# Nanobody swaps against a Prevotellaceae sorting domain protein

The target is a secretion system C-terminal sorting domain-containing protein from Prevotellaceae, possibly a single domain of it.

Target sequence: MRMPSATQVAADYEDRVVTVGISRYTGNVQVYVYDANGIVVGYTVSSISGSGTVTLDTSNLPQGDYTLCIILDNATYSGEFLI

Starting nanobody, with both chains numbered sequentially: QVQLVESGGGLVQAGGSLRLSCAVSGRTRNLVLVGWFRQAPGKEREFVAGILLRSGRTYVADSAKGRFTISRDNAKNSVYLQMDSLKPEDTALYYCAAGGIFFGSLVGIPEQYSYWGQGTQVTVSS

Computed backbone of the complex, before any changes:
């Protein structure tokens, strides 16, 4: 059985949009997208109180491999996706 | 606009084997991850195994290690779960799920997966 009291982060990519969902968290969220060469090609920052969603539009990015980095006040997540 | 259709479930005696299939269709270019989850009555949905579609790297839950193998077929846009040495405790509705981003530490979290199939029943008799 999973304890629901911890911060939960989930992210997905579909239809040219990265969507990050965060729950049980209050603070800033920075979202970076890096291309295959490690160059930042997308960035957004939001504040979340309790739970929230952050989106980042990728309509102008070419097909390829990308890395998503999600930075919370005291945790960082790195994930891979394909445009 | 991604559809997942599971097949291959059924009734099998303990110690037997089944192979589940997940046919993935629609707008699949951006999918990076397919996972199998299962849910027994009265229990929460549980991660079973996952596979990265490009590299073929696999992740298998401890309860299934050594018994279940996940694989994929590039030509058929399909993912398979080979289940060997089945036990009554493996009885569950098995779901295929797909996602567009892979976080290694989060592979077992259902919220990572945007698309879900309807499930295929596996029943293991003693």
């Amino acid at each position: 059985m999973r304890m629901p009291s911890a911060t939960q982060v989930a992210a997905d990519y579909e239809d040219r949009v990265v969507t990050v969902g965060i729950s049980r968290y209050t603070g800033n969220v920075q979202v970076y997208v890096y291309d295959a060469n490690g160059i930042v090609v997308g960035y957004t920052v939001s504040s979340i109180s309790g739970s929230g969603t952050v989106t980042l539009d990728t309509s102008n990015l070419p097909q390829g491999d990308y890395t998503l980095c999600i930075i919370l006040d005291n945790a960082t997540y790195s994930g891979e996706f394909l445009i | 606009q991604v559809q997942l259709v599971e097949s291959g479930g059924g009734l099998v005696q303990a110690g037997g084997s089944l192979r589940l299939s997940c046919a993935v269709s629609g707008r699949t270019r951006n999918l990076v991850l397919v996972g199998w989850f299962r849910q027994a009555p009265g229990k929460e949905r549980e991660f079973v195994a996952g596979i990265l579609l490009r590299s073929g790297r696999t992740y298998v839950a401890d309860s299934a290690k050594g018994r279940f193998t996940i694989s994929r077929d590039n030509a058929k846009n399909s993912v398979y779960l080979q289940m060997d040495s089945l036990k009554p405790e493996d009885t569950a509705l098995y779901y295929c799920a797909a996602g567009g981003i892979f976080f290694g530490s989060l592979v077992g979290i259902p919220e990572q997966y945007s698309y879900w199939g309807q499930g295929t029943q596996v029943t293991v008799s003693s």

All structures and outcomes here come from computer prediction, with nothing measured in the laboratory.

## F102R

Problem: What happens when the binder's CDR3 takes the swap F102R?

Solution: It is predicted to be damaging. F102 forms a backbone-to-backbone hydrogen bond with target E80. Arginine could in principle do the same, but the mutant cannot be placed reliably, leaving the cause unclear.

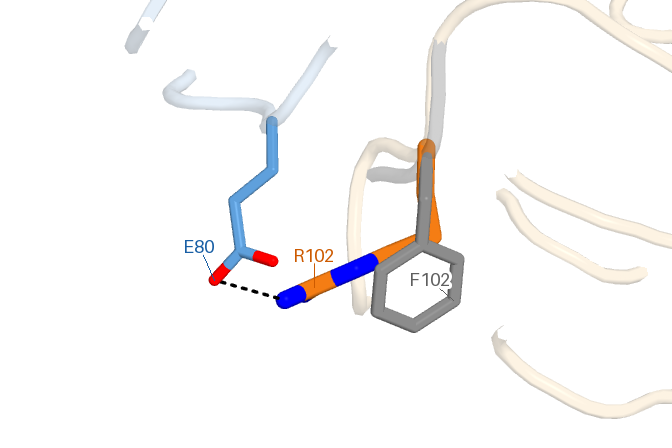
F102R beside target E80, with the old side chain gray, the new one orange and target residues blue. Throughout, dashed lines are the polar contacts of just the one model drawn; the text follows the consensus of the predictions, so the two can differ.

## G100F

Problem: How does G100F in CDR3 fare?

Solution: The calculation favors it, making it the running best. Glycine's backbone hydrogen bond to target D12 gives way to phenylalanine packing against target Y13. The added ring probably buries surface that glycine cannot cover.

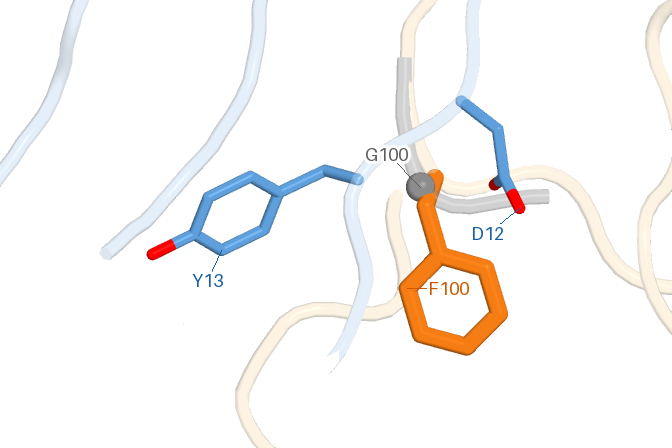
G100F with target D12 and Y13.

## L106A and Y115L

Problem: What follows from pairing L106A and Y115L in CDR3?

Solution: This mutant is disfavored. L106 grazes target V9 and Y77, and Y115 hydrogen-bonds to target E14, whereas neither replacement keeps a stable contact. Shorter reach or the missing hydroxyl could be responsible.

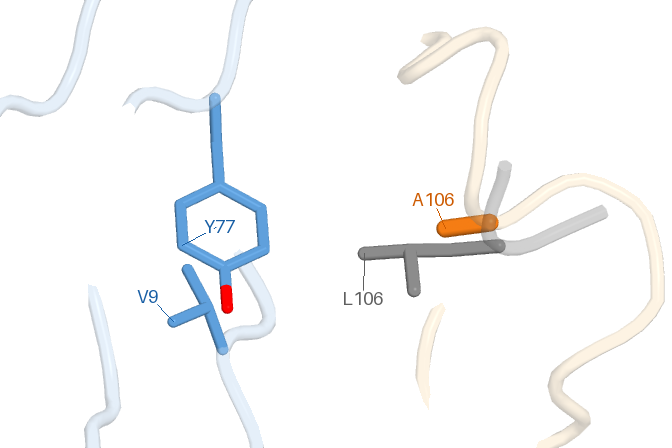
L106A with target V9 and Y77.

## F103Y and Y115H

Problem: How do the CDR3 swaps F103Y and Y115H perform together?

Solution: They are predicted to be damaging. Like phenylalanine, Y103 lies against target A11, I70 and Y77 through G79, while H115 replaces the hydrogen bond to target E14 with a glancing contact. Neither swap can be blamed alone.

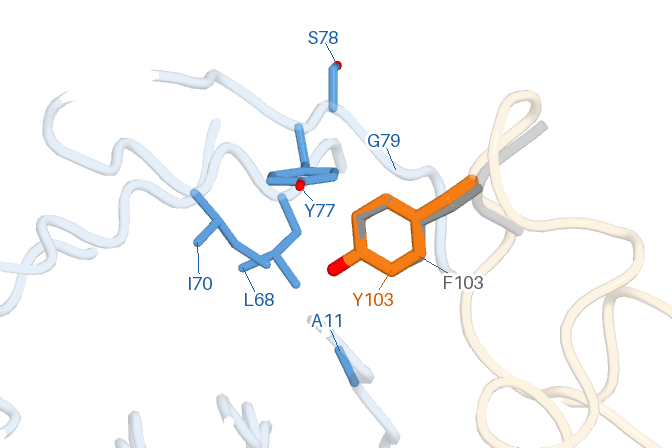
F103Y among target A11, L68, I70 and Y77 through G79.

## R54Y and F103Y

Problem: What if F103Y comes with R54Y in CDR2?

Solution: The calculation strongly disfavors the pair. In the running best, R54 forms a salt bridge with target D65 and rests on target L82, while F103 covers the patch around target I70. Tyrosine cannot supply R54's charge, but the mutant's placement is too uncertain to interpret.

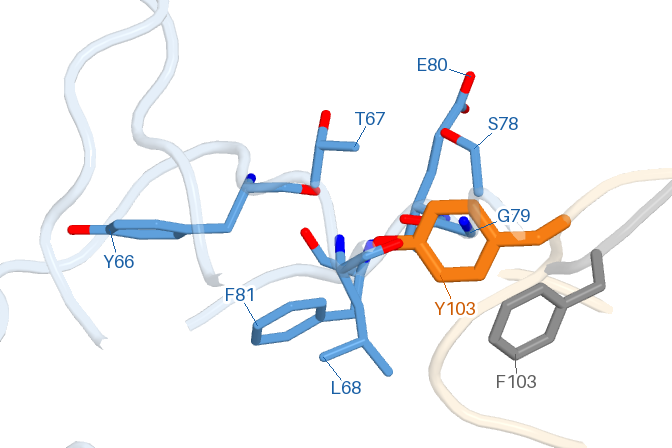
F103Y laid onto the earlier design's pose, near target residues including L68, S78, G79 and F81.

## I101V and E111A

Problem: What do I101V and E111A do in CDR3?

Solution: They are predicted to be highly advantageous, and both enter the running best. V101 keeps isoleucine's contacts with target A11, D12 and G79 but drops Y13, L68 and F81. Binder position 111 skims target Q8 and A10 either way. Relieved crowding or less negative charge near an acidic target might help, though the contacts do not settle it.

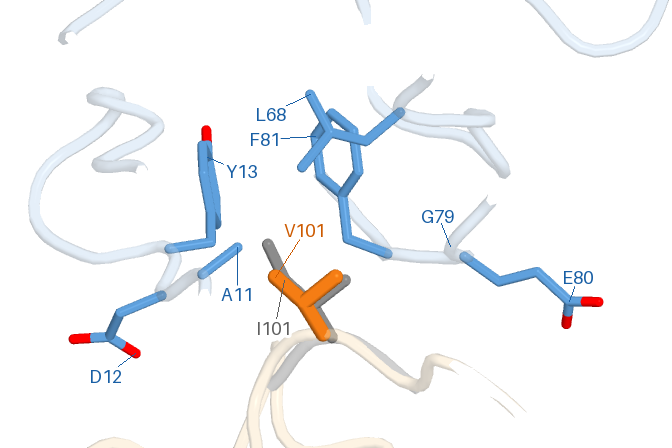
I101V among target A11 through Y13, L68 and G79 through F81.

## F100R

Problem: How does CDR3 respond to F100R?

Solution: The swap is disfavored. Arginine still lies against target Y13 and adds a hydrogen bond to its backbone, but binder V101 loses contact with target G79. An aromatic ring seems to suit this spot better.

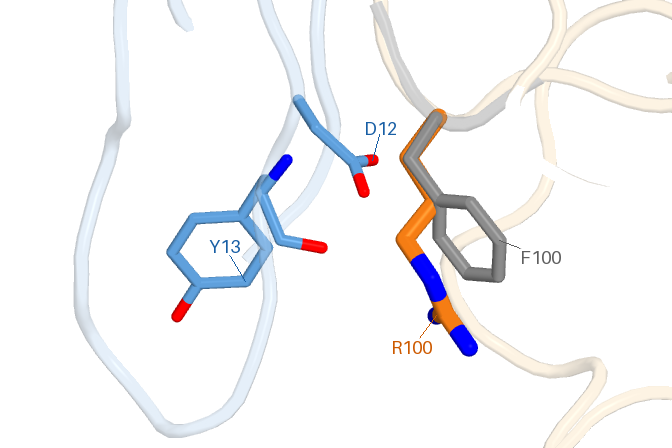
F100R with target D12 and Y13.

## V107I

Problem: What is the effect of V107I in CDR3?

Solution: It is predicted to be tolerated, with essentially no change, and is not carried forward. Neither side chain touches the target consistently, which probably makes the extra carbon unimportant.

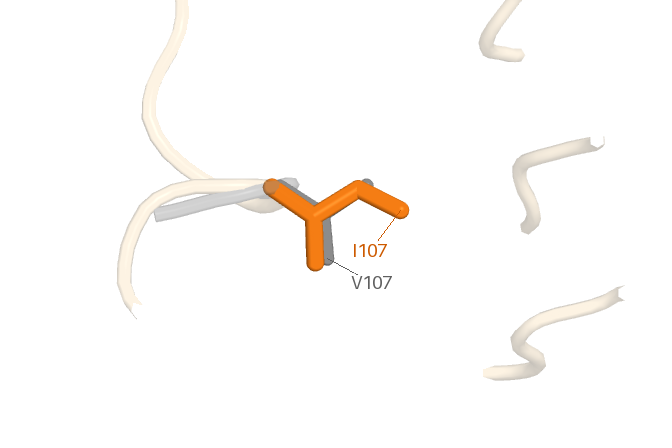
V107I, with no target residue near enough to draw.

## R54Y and Q112R

Problem: How does R54Y in CDR2 combine with Q112R in CDR3?

Solution: The combination is predicted to be severely damaging. It removes the arginine paired with target D65 and replaces a glutamine that only brushes target A11. No dependable arrangement emerges. R54Y is again suspect, but is not tested alone.

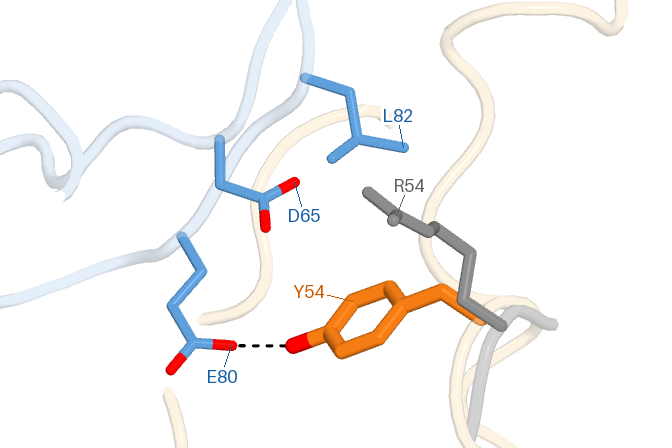
R54Y with target D65, E80 and L82.

## R54S

Problem: What does the single CDR2 swap R54S do?

Solution: The calculation disfavors it. Serine gives up the salt bridge to target D65 and the packing against L82, merely grazing target E80. Binder V32 picks up target L82, but binder F100 loses target Y13. Arginine's charge and length both appear useful.

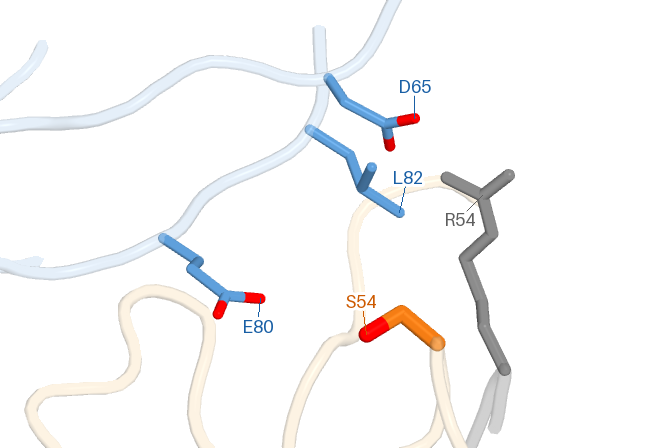
R54S with target D65, E80 and L82.

## R29K and L106K

Problem: What comes of R29K in CDR1 with L106K in CDR3?

Solution: This mutant is strongly disfavored. R29's hydrogen bonds to target Q63 and the I83 backbone disappear, leaving K29 faintly touching target L82. K106 still meets target Y77, but puts a charge where leucine is nonpolar. Either change could carry the cost.

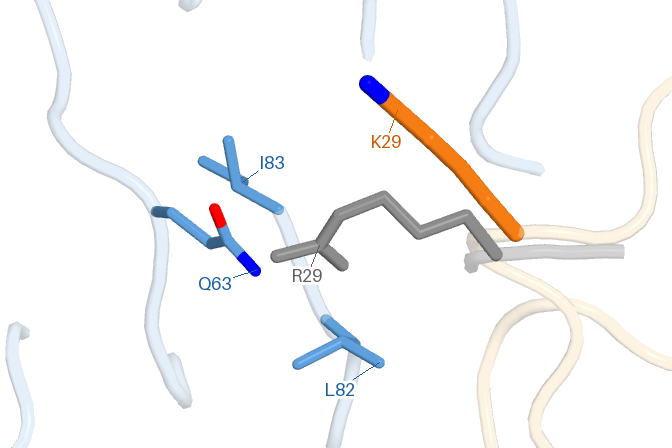
R29K with target Q63, L82 and I83.

## F100K

Problem: How does F100K in CDR3 compare with the running best?

Solution: It is predicted to be damaging. Lysine gains salt bridges to target D12 and E14 and a hydrogen bond to the Y13 backbone, but sacrifices the packing against Y13. Binder V32 gains target L82, while binder V101 loses target G79. Charge pairing apparently does not make up for the ring.

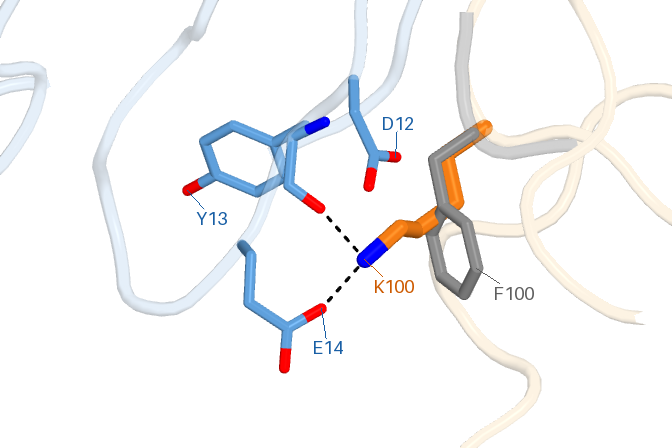
F100K with target D12, Y13 and E14.

## N30M

Problem: What happens with N30M in CDR1?

Solution: The calculation strongly disfavors it. Methionine keeps contact with target Y13 and reaches I83, but loses asparagine's hydrogen bond to the target L82 backbone. Binder R29 also loses its bond to target Q63. Binder V32 and V101 gain packing, so the lost polar links probably matter more than added nonpolar contact.

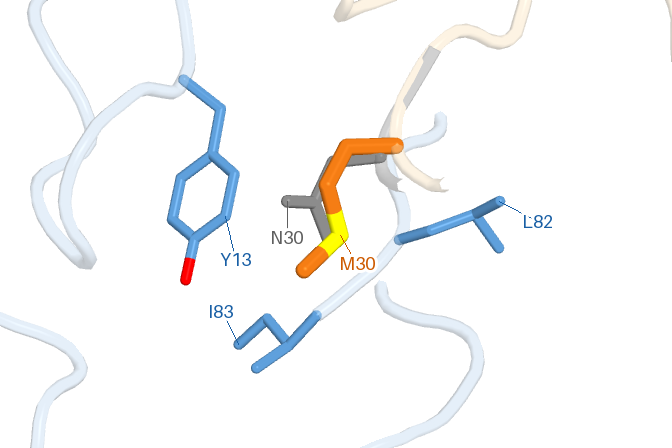
N30M with target Y13, L82 and I83.

## R29P and Y115H

Problem: How does R29P in CDR1 fare alongside Y115H in CDR3?

Solution: The pair is predicted to be tolerated, about level with the running best, which stays unchanged. Hydrogen bonds to target Q63, I83 and E14 give way to light contacts. Possibly in compensation, binder R27 engages target E14 and the Y13 backbone, and binder V32 meets target L82.

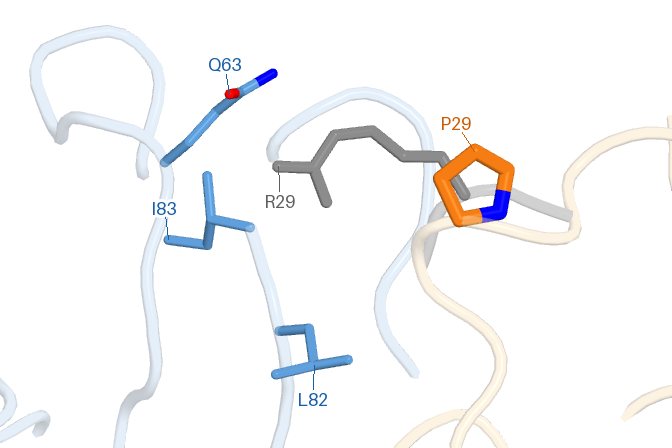
R29P with target Q63, L82 and I83.

## V32H

Problem: What does V32H do in CDR1?

Solution: It is predicted to be severely damaging. Valine lightly touches target E80, F81 and L82, whereas histidine presses against E80 and hydrogen-bonds to it. Binder V101 also gains target F81. These gains do not explain the result, though a bulkier polar ring may fit poorly here.

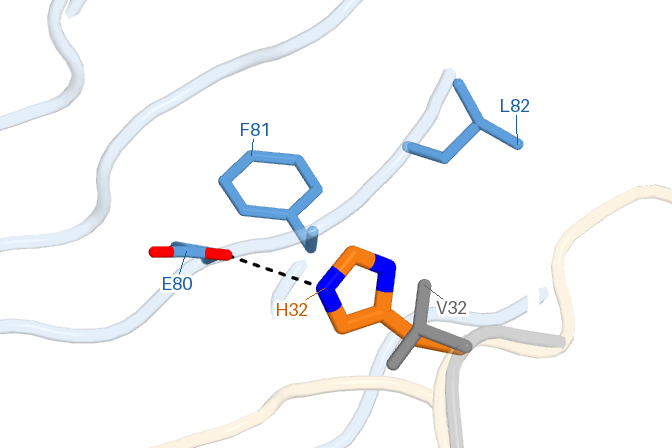
V32H with target E80, F81 and L82.

## G104E

Problem: What results from G104E in CDR3?

Solution: It is predicted to be advantageous and joins the running best. Neither residue has a lasting target contact, and binder V101 loses target G79, so the contacts offer no explanation. Replacing a flexible glycine might steady the loop.

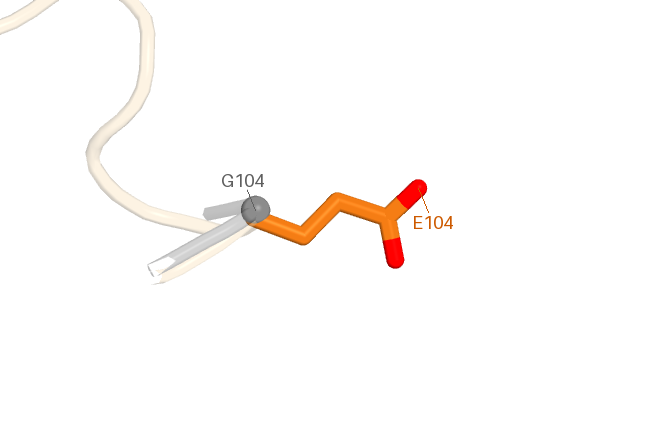
G104E, with no target residue near enough to draw.

## F100R and A111E

Problem: What if CDR3 takes both F100R and A111E?

Solution: The calculation disfavors them. R100 keeps contact with target Y13, bonds to its backbone and forms salt bridges with target D12 and E14, while E111 sits more firmly against target Q8. Binder Y115 loses its hydrogen bond to E14, suggesting competition for that carboxylate.

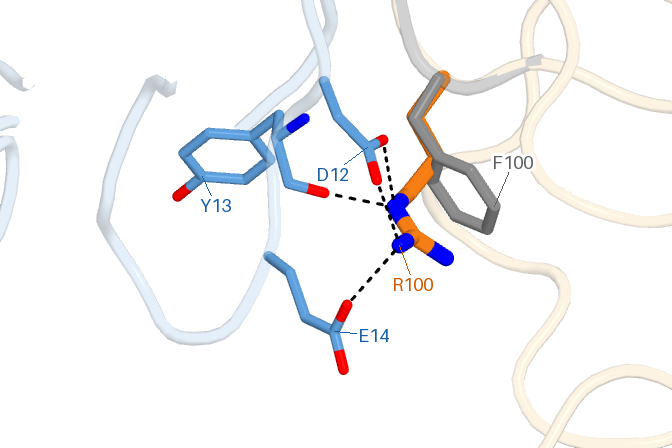
F100R with target D12, Y13 and E14.

## A111P and S114R

Problem: How do A111P and S114R in CDR3 turn out?

Solution: Together they are predicted to be damaging. Proline settles against target Q8, and arginine trades serine's hydrogen bond to target D12 for salt bridges with D12 and E14. Binder Y115 again loses its bond to E14. That loss or proline's rigidity may be responsible.

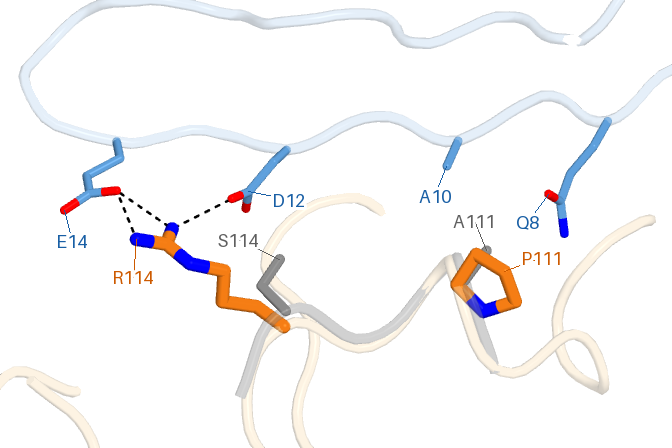
S114R and A111P with target Q8, A10, D12 and E14.

## F103Y and Y115H in a new background

Problem: What do F103Y and Y115H do to the current running best?

Solution: They are strongly disfavored. Y103 keeps most of phenylalanine's contacts but loses target L68, and H115 only skims target D12 and E14, although binder V101 regains target G79. Since Y115H is tolerated alongside R29P, a hydroxyl in this largely nonpolar patch is a plausible but unproven cause.

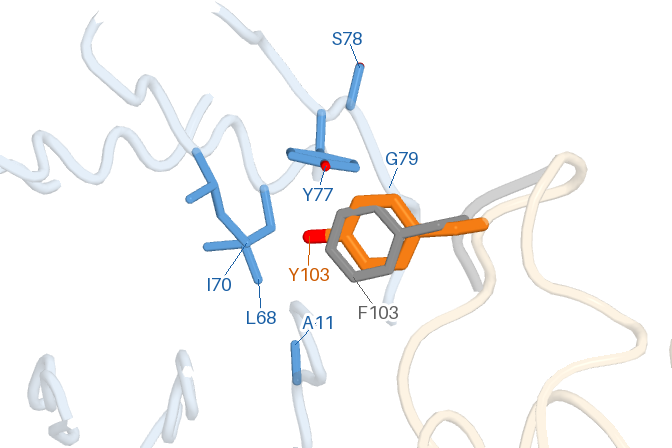
F103Y among target A11, L68, I70 and Y77 through G79.

## What this target wants from a binder

The best design overall carries G100F, I101V, G104E and E111A. The calculation strongly favors it over the start and models its interface with confidence.

Final sequence: QVQLVESGGGLVQAGGSLRLSCAVSGRTRNLVLVGWFRQAPGKEREFVAGILLRSGRTYVADSAKGRFTISRDNAKNSVYLQMDSLKPEDTALYYCAAGFVFFESLVGIPAQYSYWGQGTQVTVSS

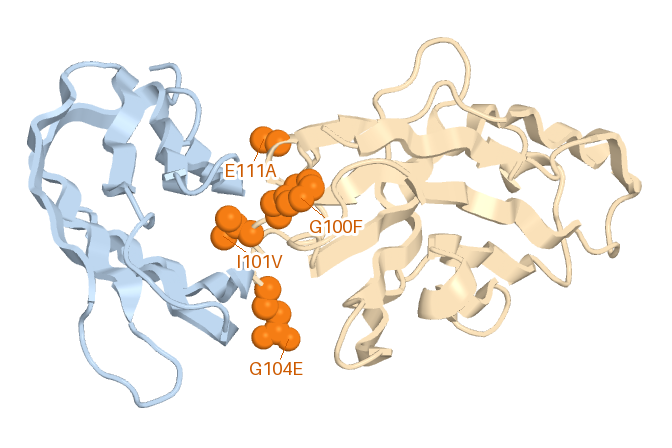
The final complex, with the target pale blue, the binder pale orange and side chains that differ from the start as orange spheres.

The predictions favor a nonpolar CDR3 stretch lying across the target's strands. Binder F100 rests on target Y13, V101 on target A11 and D12, and F103 on the patch around target L68, I70 and Y77. Binder F102 pairs its backbone with target E80, and L106 covers target V9 and Y77. Valine at 101 and alanine at 111 are favored as a pair, and glutamate at 104 without any steady contact.

Around this core, the predictions favor keeping specific polar links: binder R54 to target D65, N30 to the target L82 backbone, and S114 and Y115 to target D12 and E14. The bonds from binder R29 and Y115 appear dispensable in at least one combination.

They disfavor positive side chains at binder positions 100 and 102, histidine in place of the small V32, methionine at 30, and every tested mutant that removes R54 or contains F103Y. Extra salt bridges to target D12 and E14 bring no predicted gain in any mutant that forms them.